# Design review: a nanobody against an SCP2 domain

The target is a eukaryotic SCP2 domain-containing protein.

Target sequence: MTLKNDAFPSSAAFDLISDSLSSSDAERKEAIQKGKAVLGFTLKNKEGKEDSWYIDLKDTGKVSKDVPKKVDVTLSLSDDDFGKLVSGKANAQKLFMSGKLKVKGAVTKATAVEPIFKKVQSKAKL

Starting nanobody, numbered sequentially along the chain: EVQLVESGGGVVQPGGSLRLSCAASGFTLSFSINYWYRQAAGIERELIASIFHDGTTKYVDSVKGRFTISRDNSENTMYLQMNSLRAEDTGLYYCASLVFGNAKNSSLFSLYWGQGTLVTVSS

This is the structural model for those sequences.
Amino acid sequence: MTLKNDAFPSSAAFDLISDSLSSSDAERKEAIQKGKAVLGFTLKNKEGKEDSWYIDLKDTGKVSKDVPKKVDVTLSLSDDDFGKLVSGKANAQKLFMSGKLKVKGAVTKATAVEPIFKKVQSKAKL
Amino acid sequence: EVQLVESGGGVVQPGGSLRLSCAASGFTLSFSINYWYRQAAGIERELIASIFHDGTTKYVDSVKGRFTISRDNSENTMYLQMNSLRAEDTGLYYCASLVFGNAKNSSLFSLYWGQGTLVTVSS
Repeated sequence: MTLKNDAFPSSAAFDLISDSLSSSDAERKEAIQKGKAVLGFTLKNKEGKEDSWYIDLKDTGKVSKDVPKKVDVTLSLSDDDFGKLVSGKANAQKLFMSGKLKVKGAVTKATAVEPIFKKVQSKAKL
Repeated sequence: EVQLVESGGGVVQPGGSLRLSCAASGFTLSFSINYWYRQAAGIERELIASIFHDGTTKYVDSVKGRFTISRDNSENTMYLQMNSLRAEDTGLYYCASLVFGNAKNSSLFSLYWGQGTLVTVSS
């Protein structure tokens, strides 16, 4: 049910993403059709601990904490910066240039992230 | 308007050299991750080289030691120096850039492509 890890407050966004993908077969299929990638997110909290979440936009259209067989691209950043990025309040260029946002793997597939985040932004108010 | 324009393609003999250029406008290459791709007839585009904002480069094995990606920040242009060319290097070569969002650009990540420049390696 819950993907949020309380040690990483911004990880609540993964529950919102999961709810959005599961609410409509049409939206789930569209997200797969446009995404065509398995996305990984590794967050670091204020205590220096890390945790990871995965969004499969290639086959299943699901969010999971289980490590997939293949991850196309991984975004690594602090929990605080992830919250800003998801809410549309971050300057991604500044985060990238300063090393606070790391993008590893098939980095061109990172473009699949934004449509998912925009759906969360529209639903953040509940 | 964002644009990437490739040039420098042509016909060359095996063992020869070519230098491709990719001129960027509408964004700054040194704030981006930049790539060269190629596409041989009947297959998908393949990434062959990348250059990061900090100057770090990566290559696929088939071009390592023969191709060099570089960037001239004052000209906002990147290059692919291709040496020891082989028939298998024949194809359409594209530059691409992954541009990150800022205060003026609301998209987190934008992928831009050039139109391609043809390289033919034949005897």

All structures and binding effects described here come from computation, not from experiment.

## CDR1 and the CDR3 loop

The first mutant combines two nanobody edits, Ile33Trp in CDR1 and Ser107Lys in CDR3. Ile33 rests against the target's Phe96 and Val107, while Ser107 only grazes its Glu114. Predicted affinity falls, and the starting design remains the baseline. With no reliable pose for the mutant, neither edit can be singled out, although tryptophan may be too bulky for the space isoleucine fills.

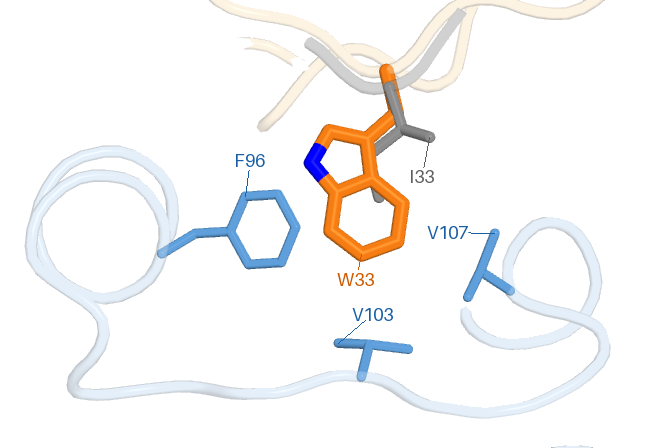
Ile33Trp, with the old side chain in gray, the new one in orange, and target residues Phe96, Val103 and Val107 in blue. Only one of the repeated predictions is pictured each time, with dashes for its possible hydrogen bonds; the text counts only contacts that most of the models share.

Leu98Thr changes a CDR3 residue that lies against target Val107. The modelled interface improves greatly, and this mutant becomes the baseline. Threonine only brushes target Val107 and Thr108, but the binder's Asn102 now meets target Gln93. The benefit may come from how the loop settles, since direct packing at position 98 does not explain it.

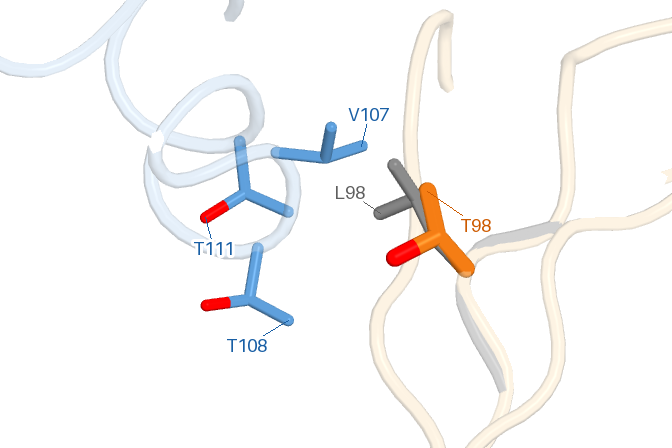
Leu98Thr beside target Val107, Thr108 and Thr111.

Asn102Ser and Ala103Val come together in the middle of CDR3, where Asn102 contacts target Gln93 and Ala103 lightly touches target Asn91. The pair is predicted to be strongly deleterious and is dropped. No dependable pose emerges. Serine may fall short of Gln93, or the branched valine may strain the loop.

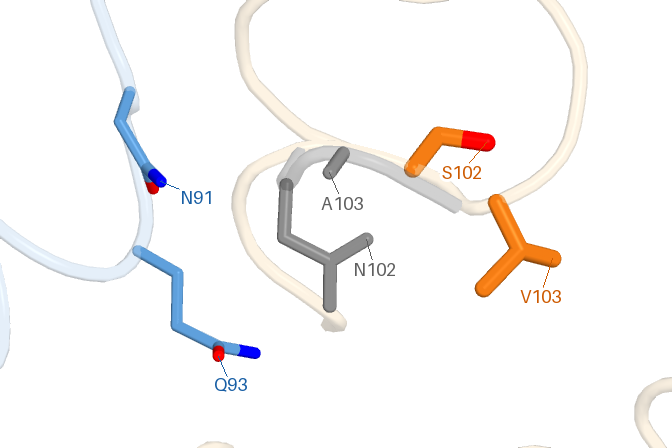
Asn102Ser and Ala103Val, laid onto the baseline pose near target Asn91 and Gln93.

Phe31Trp is paired with Leu108Lys. Phe31, in CDR1, leans on target Gln93 and Met97. Leu108, in CDR3, sits against target Leu85 and Phe117, with a backbone hydrogen bond to Glu114. This is a far poorer predicted binder, with no reliable placement, and the baseline stands. Burying lysine's charge on a hydrophobic patch is a plausible cost, though the larger ring could also contribute.

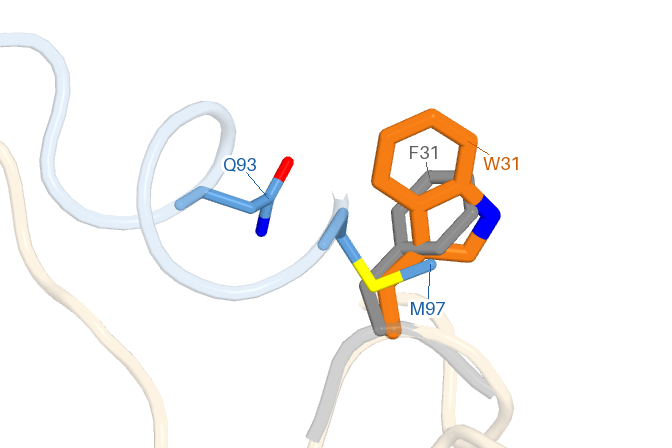
Phe31Trp, laid onto the baseline pose beside target Gln93 and Met97.

Phe100Tyr adds a hydroxyl to a CDR3 ring surrounded by target Ala92, Gln93, Phe96, Leu101 and Val103. Predicted affinity falls sharply, so phenylalanine stays. The mutant cannot be placed with confidence, but this mostly nonpolar pocket probably offers a hydroxyl little room or no hydrogen-bond partner.

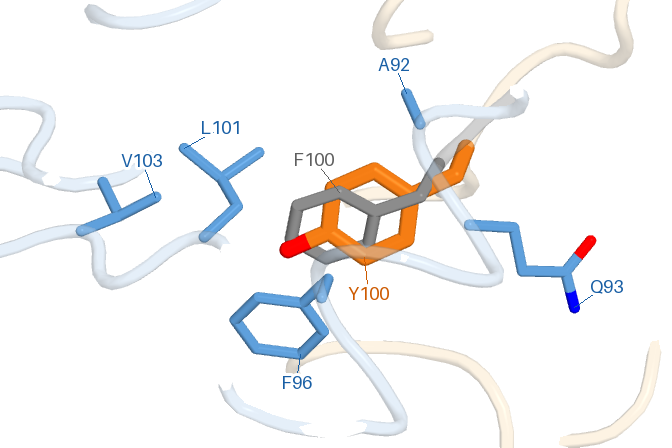
Phe100Tyr among target Ala92, Gln93, Phe96, Leu101 and Val103.

Leu108Ile moves the branch point of the side chain that contacts target Leu85 and Phe117. The modelled interface deteriorates, and leucine is retained. Isoleucine keeps both contacts and the backbone hydrogen bond to target Glu114, and it also packs against that glutamate, so the contacts do not explain the loss.

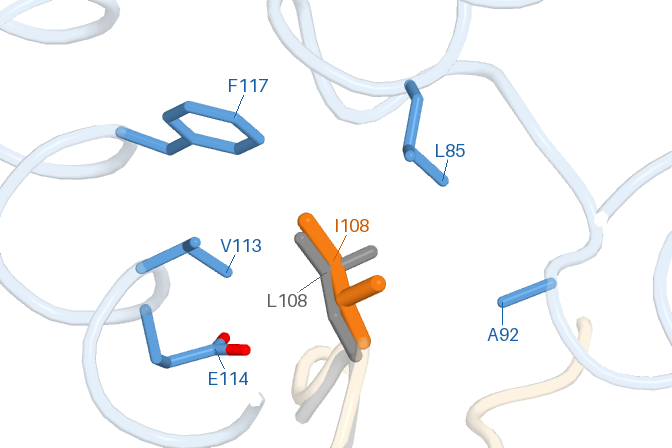
Leu108Ile with target Leu85, Ala92, Val113, Glu114 and Phe117.

## CDR2 and the polar contacts of CDR3

Phe52Tyr, in CDR2, is combined with Ser107Lys. Phe52 has no steady contact with the target, and Ser107 just reaches target Glu114. Predicted affinity rises, and both edits enter the baseline. Tyr52 grazes target Val107, while the binder's Lys107 lies against Glu114, where opposite charges may help. The two contributions cannot be separated, but the result suggests that Trp33 is the liability in the first mutant.

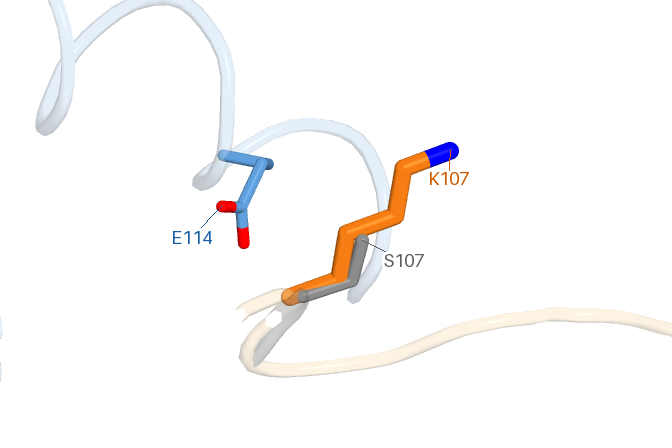
Ser107Lys beside target Glu114.

His53Trp enlarges a CDR2 ring that rests on target Phe96 and Met97. The edit is predicted to be strongly deleterious and is not kept. Tryptophan touches the same two residues, but the binder's Phe100 loses contact with target Leu101. The extra bulk may shift the nanobody enough to loosen that ring in its pocket.

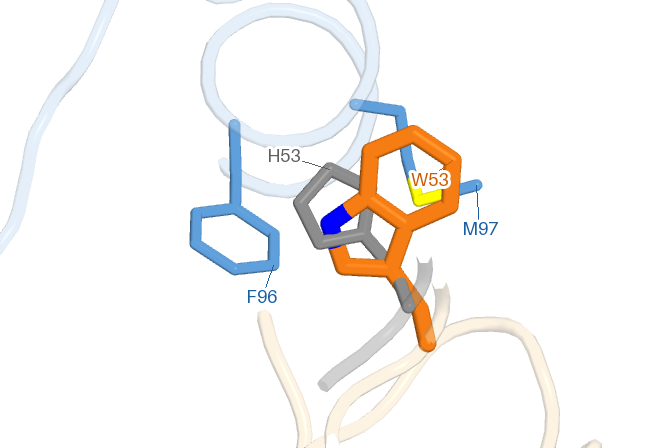
His53Trp against target Phe96 and Met97.

Gly101Arg and Asn102Asp put two charges into CDR3. Gly101 forms backbone-to-backbone hydrogen bonds with target Ala92 and Gln93, and Asn102 packs against Gln93. The modelled interface deteriorates greatly, leaving the baseline unchanged. Arg101 keeps only the bond to Ala92, and Asp102 moves to target Asn91. Elsewhere, Phe100 gains a backbone hydrogen bond to Gln93 and Ala103 picks up target Gly88 and Ala90, but Phe109 loses target Leu101. The loop appears to rearrange into a less favorable fit despite the added contacts.

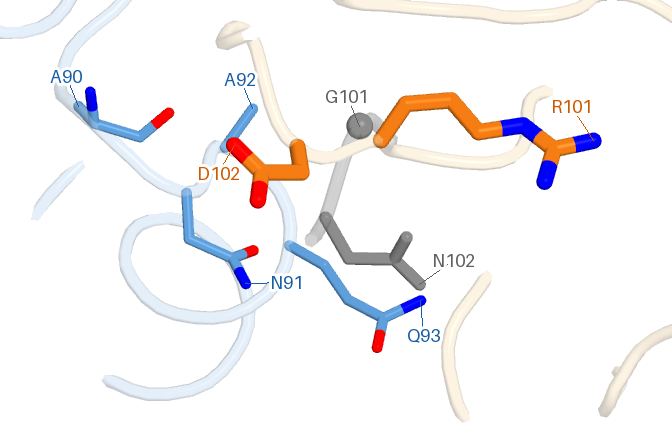
Gly101Arg and Asn102Asp along target Ala90, Asn91, Ala92 and Gln93.

## The surface around target Val107 and Phe96

Thr98Asp places a negative charge where the binder's threonine now packs against target Val107. Predicted affinity falls steeply, and the edit is discarded. There is no trustworthy pose, but stripping water from a carboxylate beside a valine is probably costly.

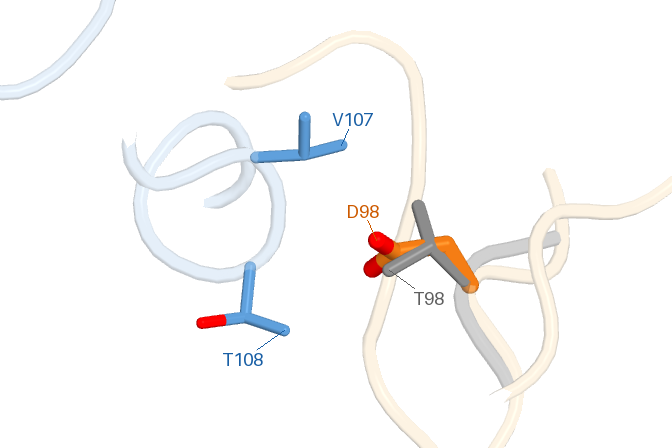
Thr98Asp, laid onto the baseline pose near target Val107 and Thr108.

Thr98Phe puts an aromatic ring at the same contact with target Val107. This mutant is a better predicted binder and becomes the baseline. The ring spans target Val107, Thr108, Ala110 and Thr111. Further along CDR3, Asn102 gains a backbone hydrogen bond to target Asn91, Lys104 meets target Lys89, and Asn105 pairs its backbone with that of target Gly88. Broad coverage of the helix probably also helps seat the loop.

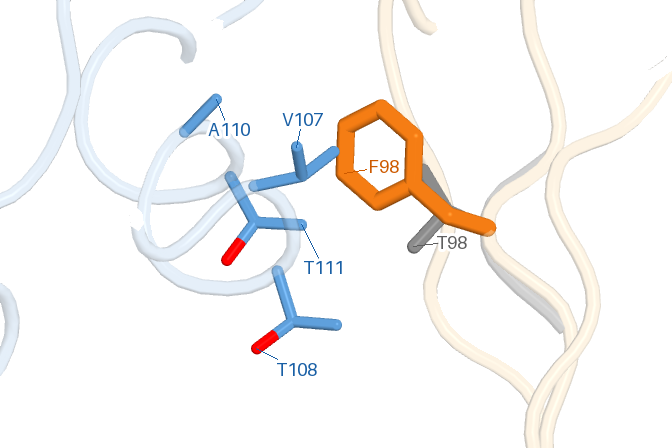
Thr98Phe against target Val107, Thr108, Ala110 and Thr111.

Tyr52Ile and His53Val replace two CDR2 rings with branched aliphatic side chains. Tyr52 brushes target Val107, and His53 lies on target Phe96 and Met97. The modelled interface deteriorates markedly, so both rings stay. Ile52 makes no steady contact, while Val53 keeps histidine's partners. The smaller side chains may fit less closely, but these modest contact changes do not explain so large a loss.

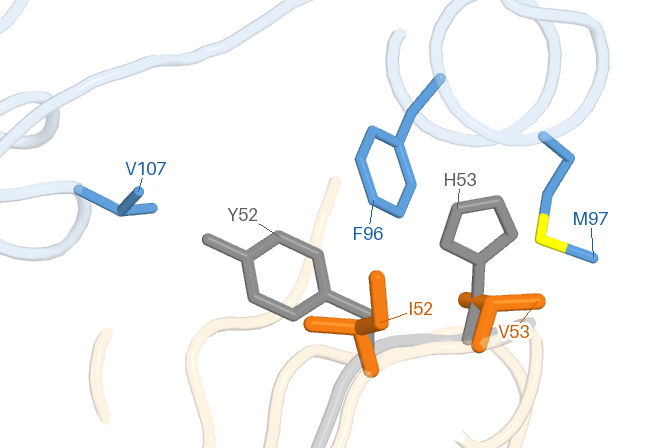
Tyr52Ile and His53Val near target Phe96, Met97 and Val107.

Phe98Ile and Phe109Val shrink two CDR3 side chains. Phe98 covers the target helix from Val107 to Thr111, and Phe109 nestles among target Leu75, Leu101, Ala110, Thr111 and Val113. The result is a far poorer predicted binder, which is set aside. Ile98 reaches only Val107 and Thr108, and Val109 only Thr111. The loop's contacts with target Gly88, Lys89 and Asn91 also disappear. Lost hydrophobic packing at either or both positions is the likely cause.

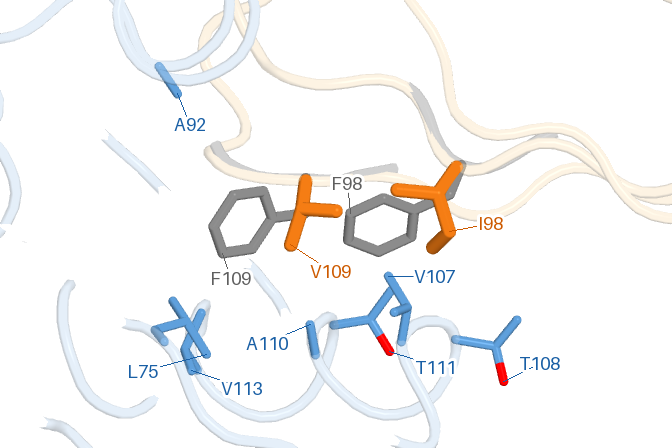
Phe98Ile and Phe109Val with target Leu75, Ala92, Val107, Thr108, Ala110, Thr111 and Val113.

Phe98Leu alone swaps the ring on that helix for the starting residue. Predicted affinity falls sharply, and Phe98 remains. Leucine touches only target Val107, and the same loop contacts are lost, which ties them to the ring. Since threonine also outperforms leucine in an earlier background, shape probably matters more here than size or hydrophobicity alone.

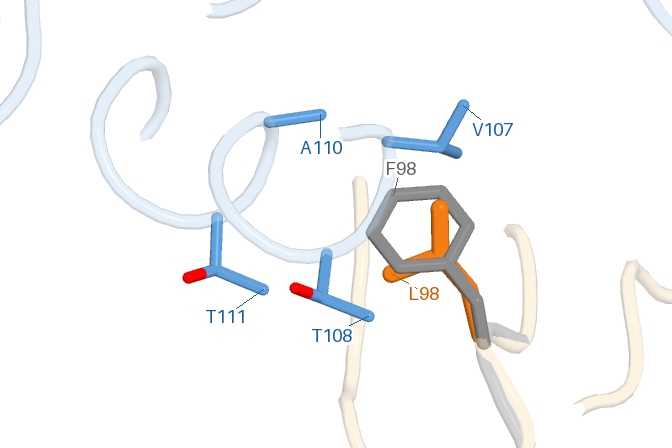
Phe98Leu beside target Val107, Thr108, Ala110 and Thr111.

## The pocket around the binder's Phe100

Phe100Arg substitutes a long, charged side chain for the ring enclosed by target Ala92, Gln93, Phe96, Leu101 and Val103. It is predicted to be strongly deleterious, and the baseline holds. No reliable pose is found, plausibly because the pocket has no acidic residue to offset a buried positive charge.

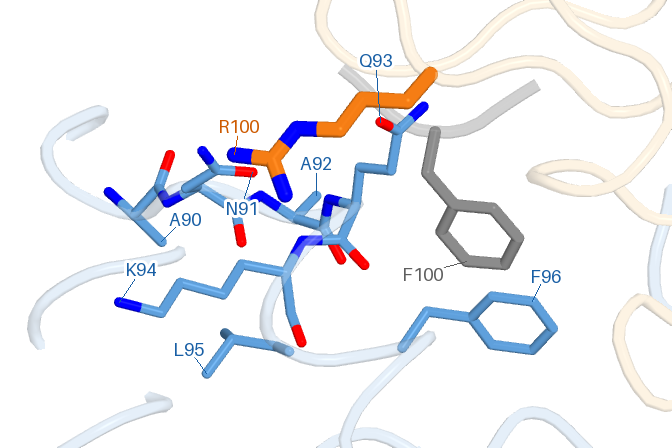
Phe100Arg, laid onto the baseline pose beside target residues Ala90 through Phe96.

Phe100Tyr revisits the same pocket, now with Tyr52, Phe98 and Lys107 in the binder. The modelled interface again deteriorates greatly, and the edit is dropped. This time a pose is available: tyrosine keeps all of phenylalanine's partners, but Lys104 loses target Lys89 and Asn105 loses its bond to target Gly88. Accommodating the hydroxyl may displace the neighboring stretch of loop.

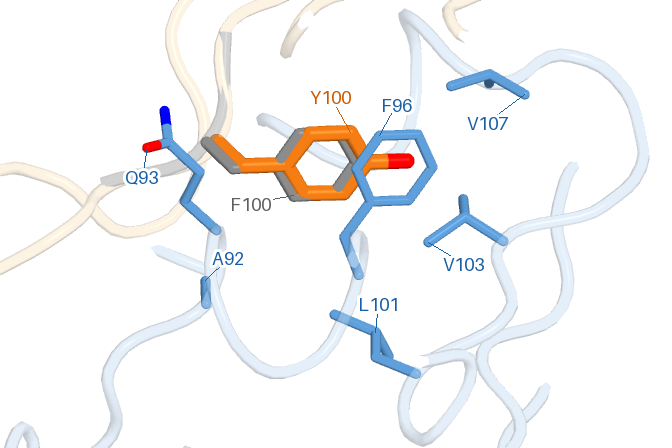
Phe100Tyr among target Ala92, Gln93, Phe96, Leu101, Val103 and Val107.

## The whole interface

The best design carries Phe52Tyr, Leu98Phe and Ser107Lys. It is a far better predicted binder than the starting nanobody, and its interface is modelled with confidence.

Final sequence: EVQLVESGGGVVQPGGSLRLSCAASGFTLSFSINYWYRQAAGIERELIASIYHDGTTKYVDSVKGRFTISRDNSENTMYLQMNSLRAEDTGLYYCASFVFGNAKNSKLFSLYWGQGTLVTVSS

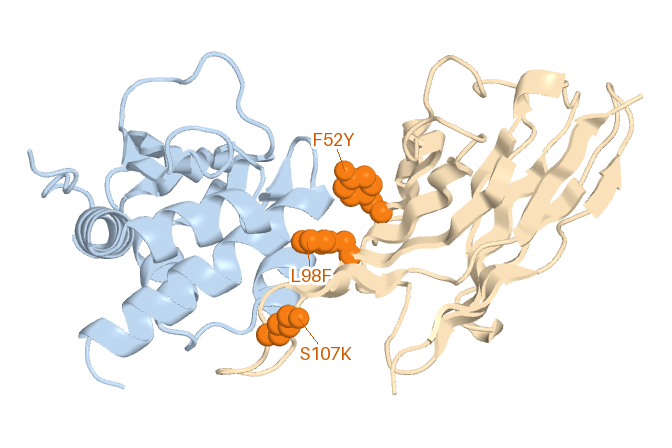
The final complex, with the target in pale blue, the binder in pale orange, and side chains that differ from the start as orange spheres.

The predictions favor a binder anchored by hydrophobic CDR3 side chains. Phe100 fills the pocket by target Phe96 and Val103, Phe98 covers the helix from target Val107 to Thr111, and Phe109, edited only as part of a pair, reaches target Leu75 and Val113. At position 108, leucine suits target Leu85 and Phe117 better than isoleucine does.

Around that core, the favored design keeps Gly101, Asn102 and Asn105 for backbone hydrogen bonds to the target's Gly88 to Gln93 stretch. Its Phe31, Ile33 and His53 cover target Phe96 and Met97. Tyr52 and Lys107 are favored as a pair, with the lysine beside target Glu114.

The predictions argue against a hydroxyl or positive charge at binder position 100, aspartate or leucine at 98, and tryptophan at 53. Paired edits also cast doubt on tryptophan at 31 or 33, lysine at 108, valine at 109, smaller aliphatic residues at 52 and 53, and substitutions at 101 to 103. An edit can keep its own contacts and still cost others along CDR3, so each is best judged across the whole loop.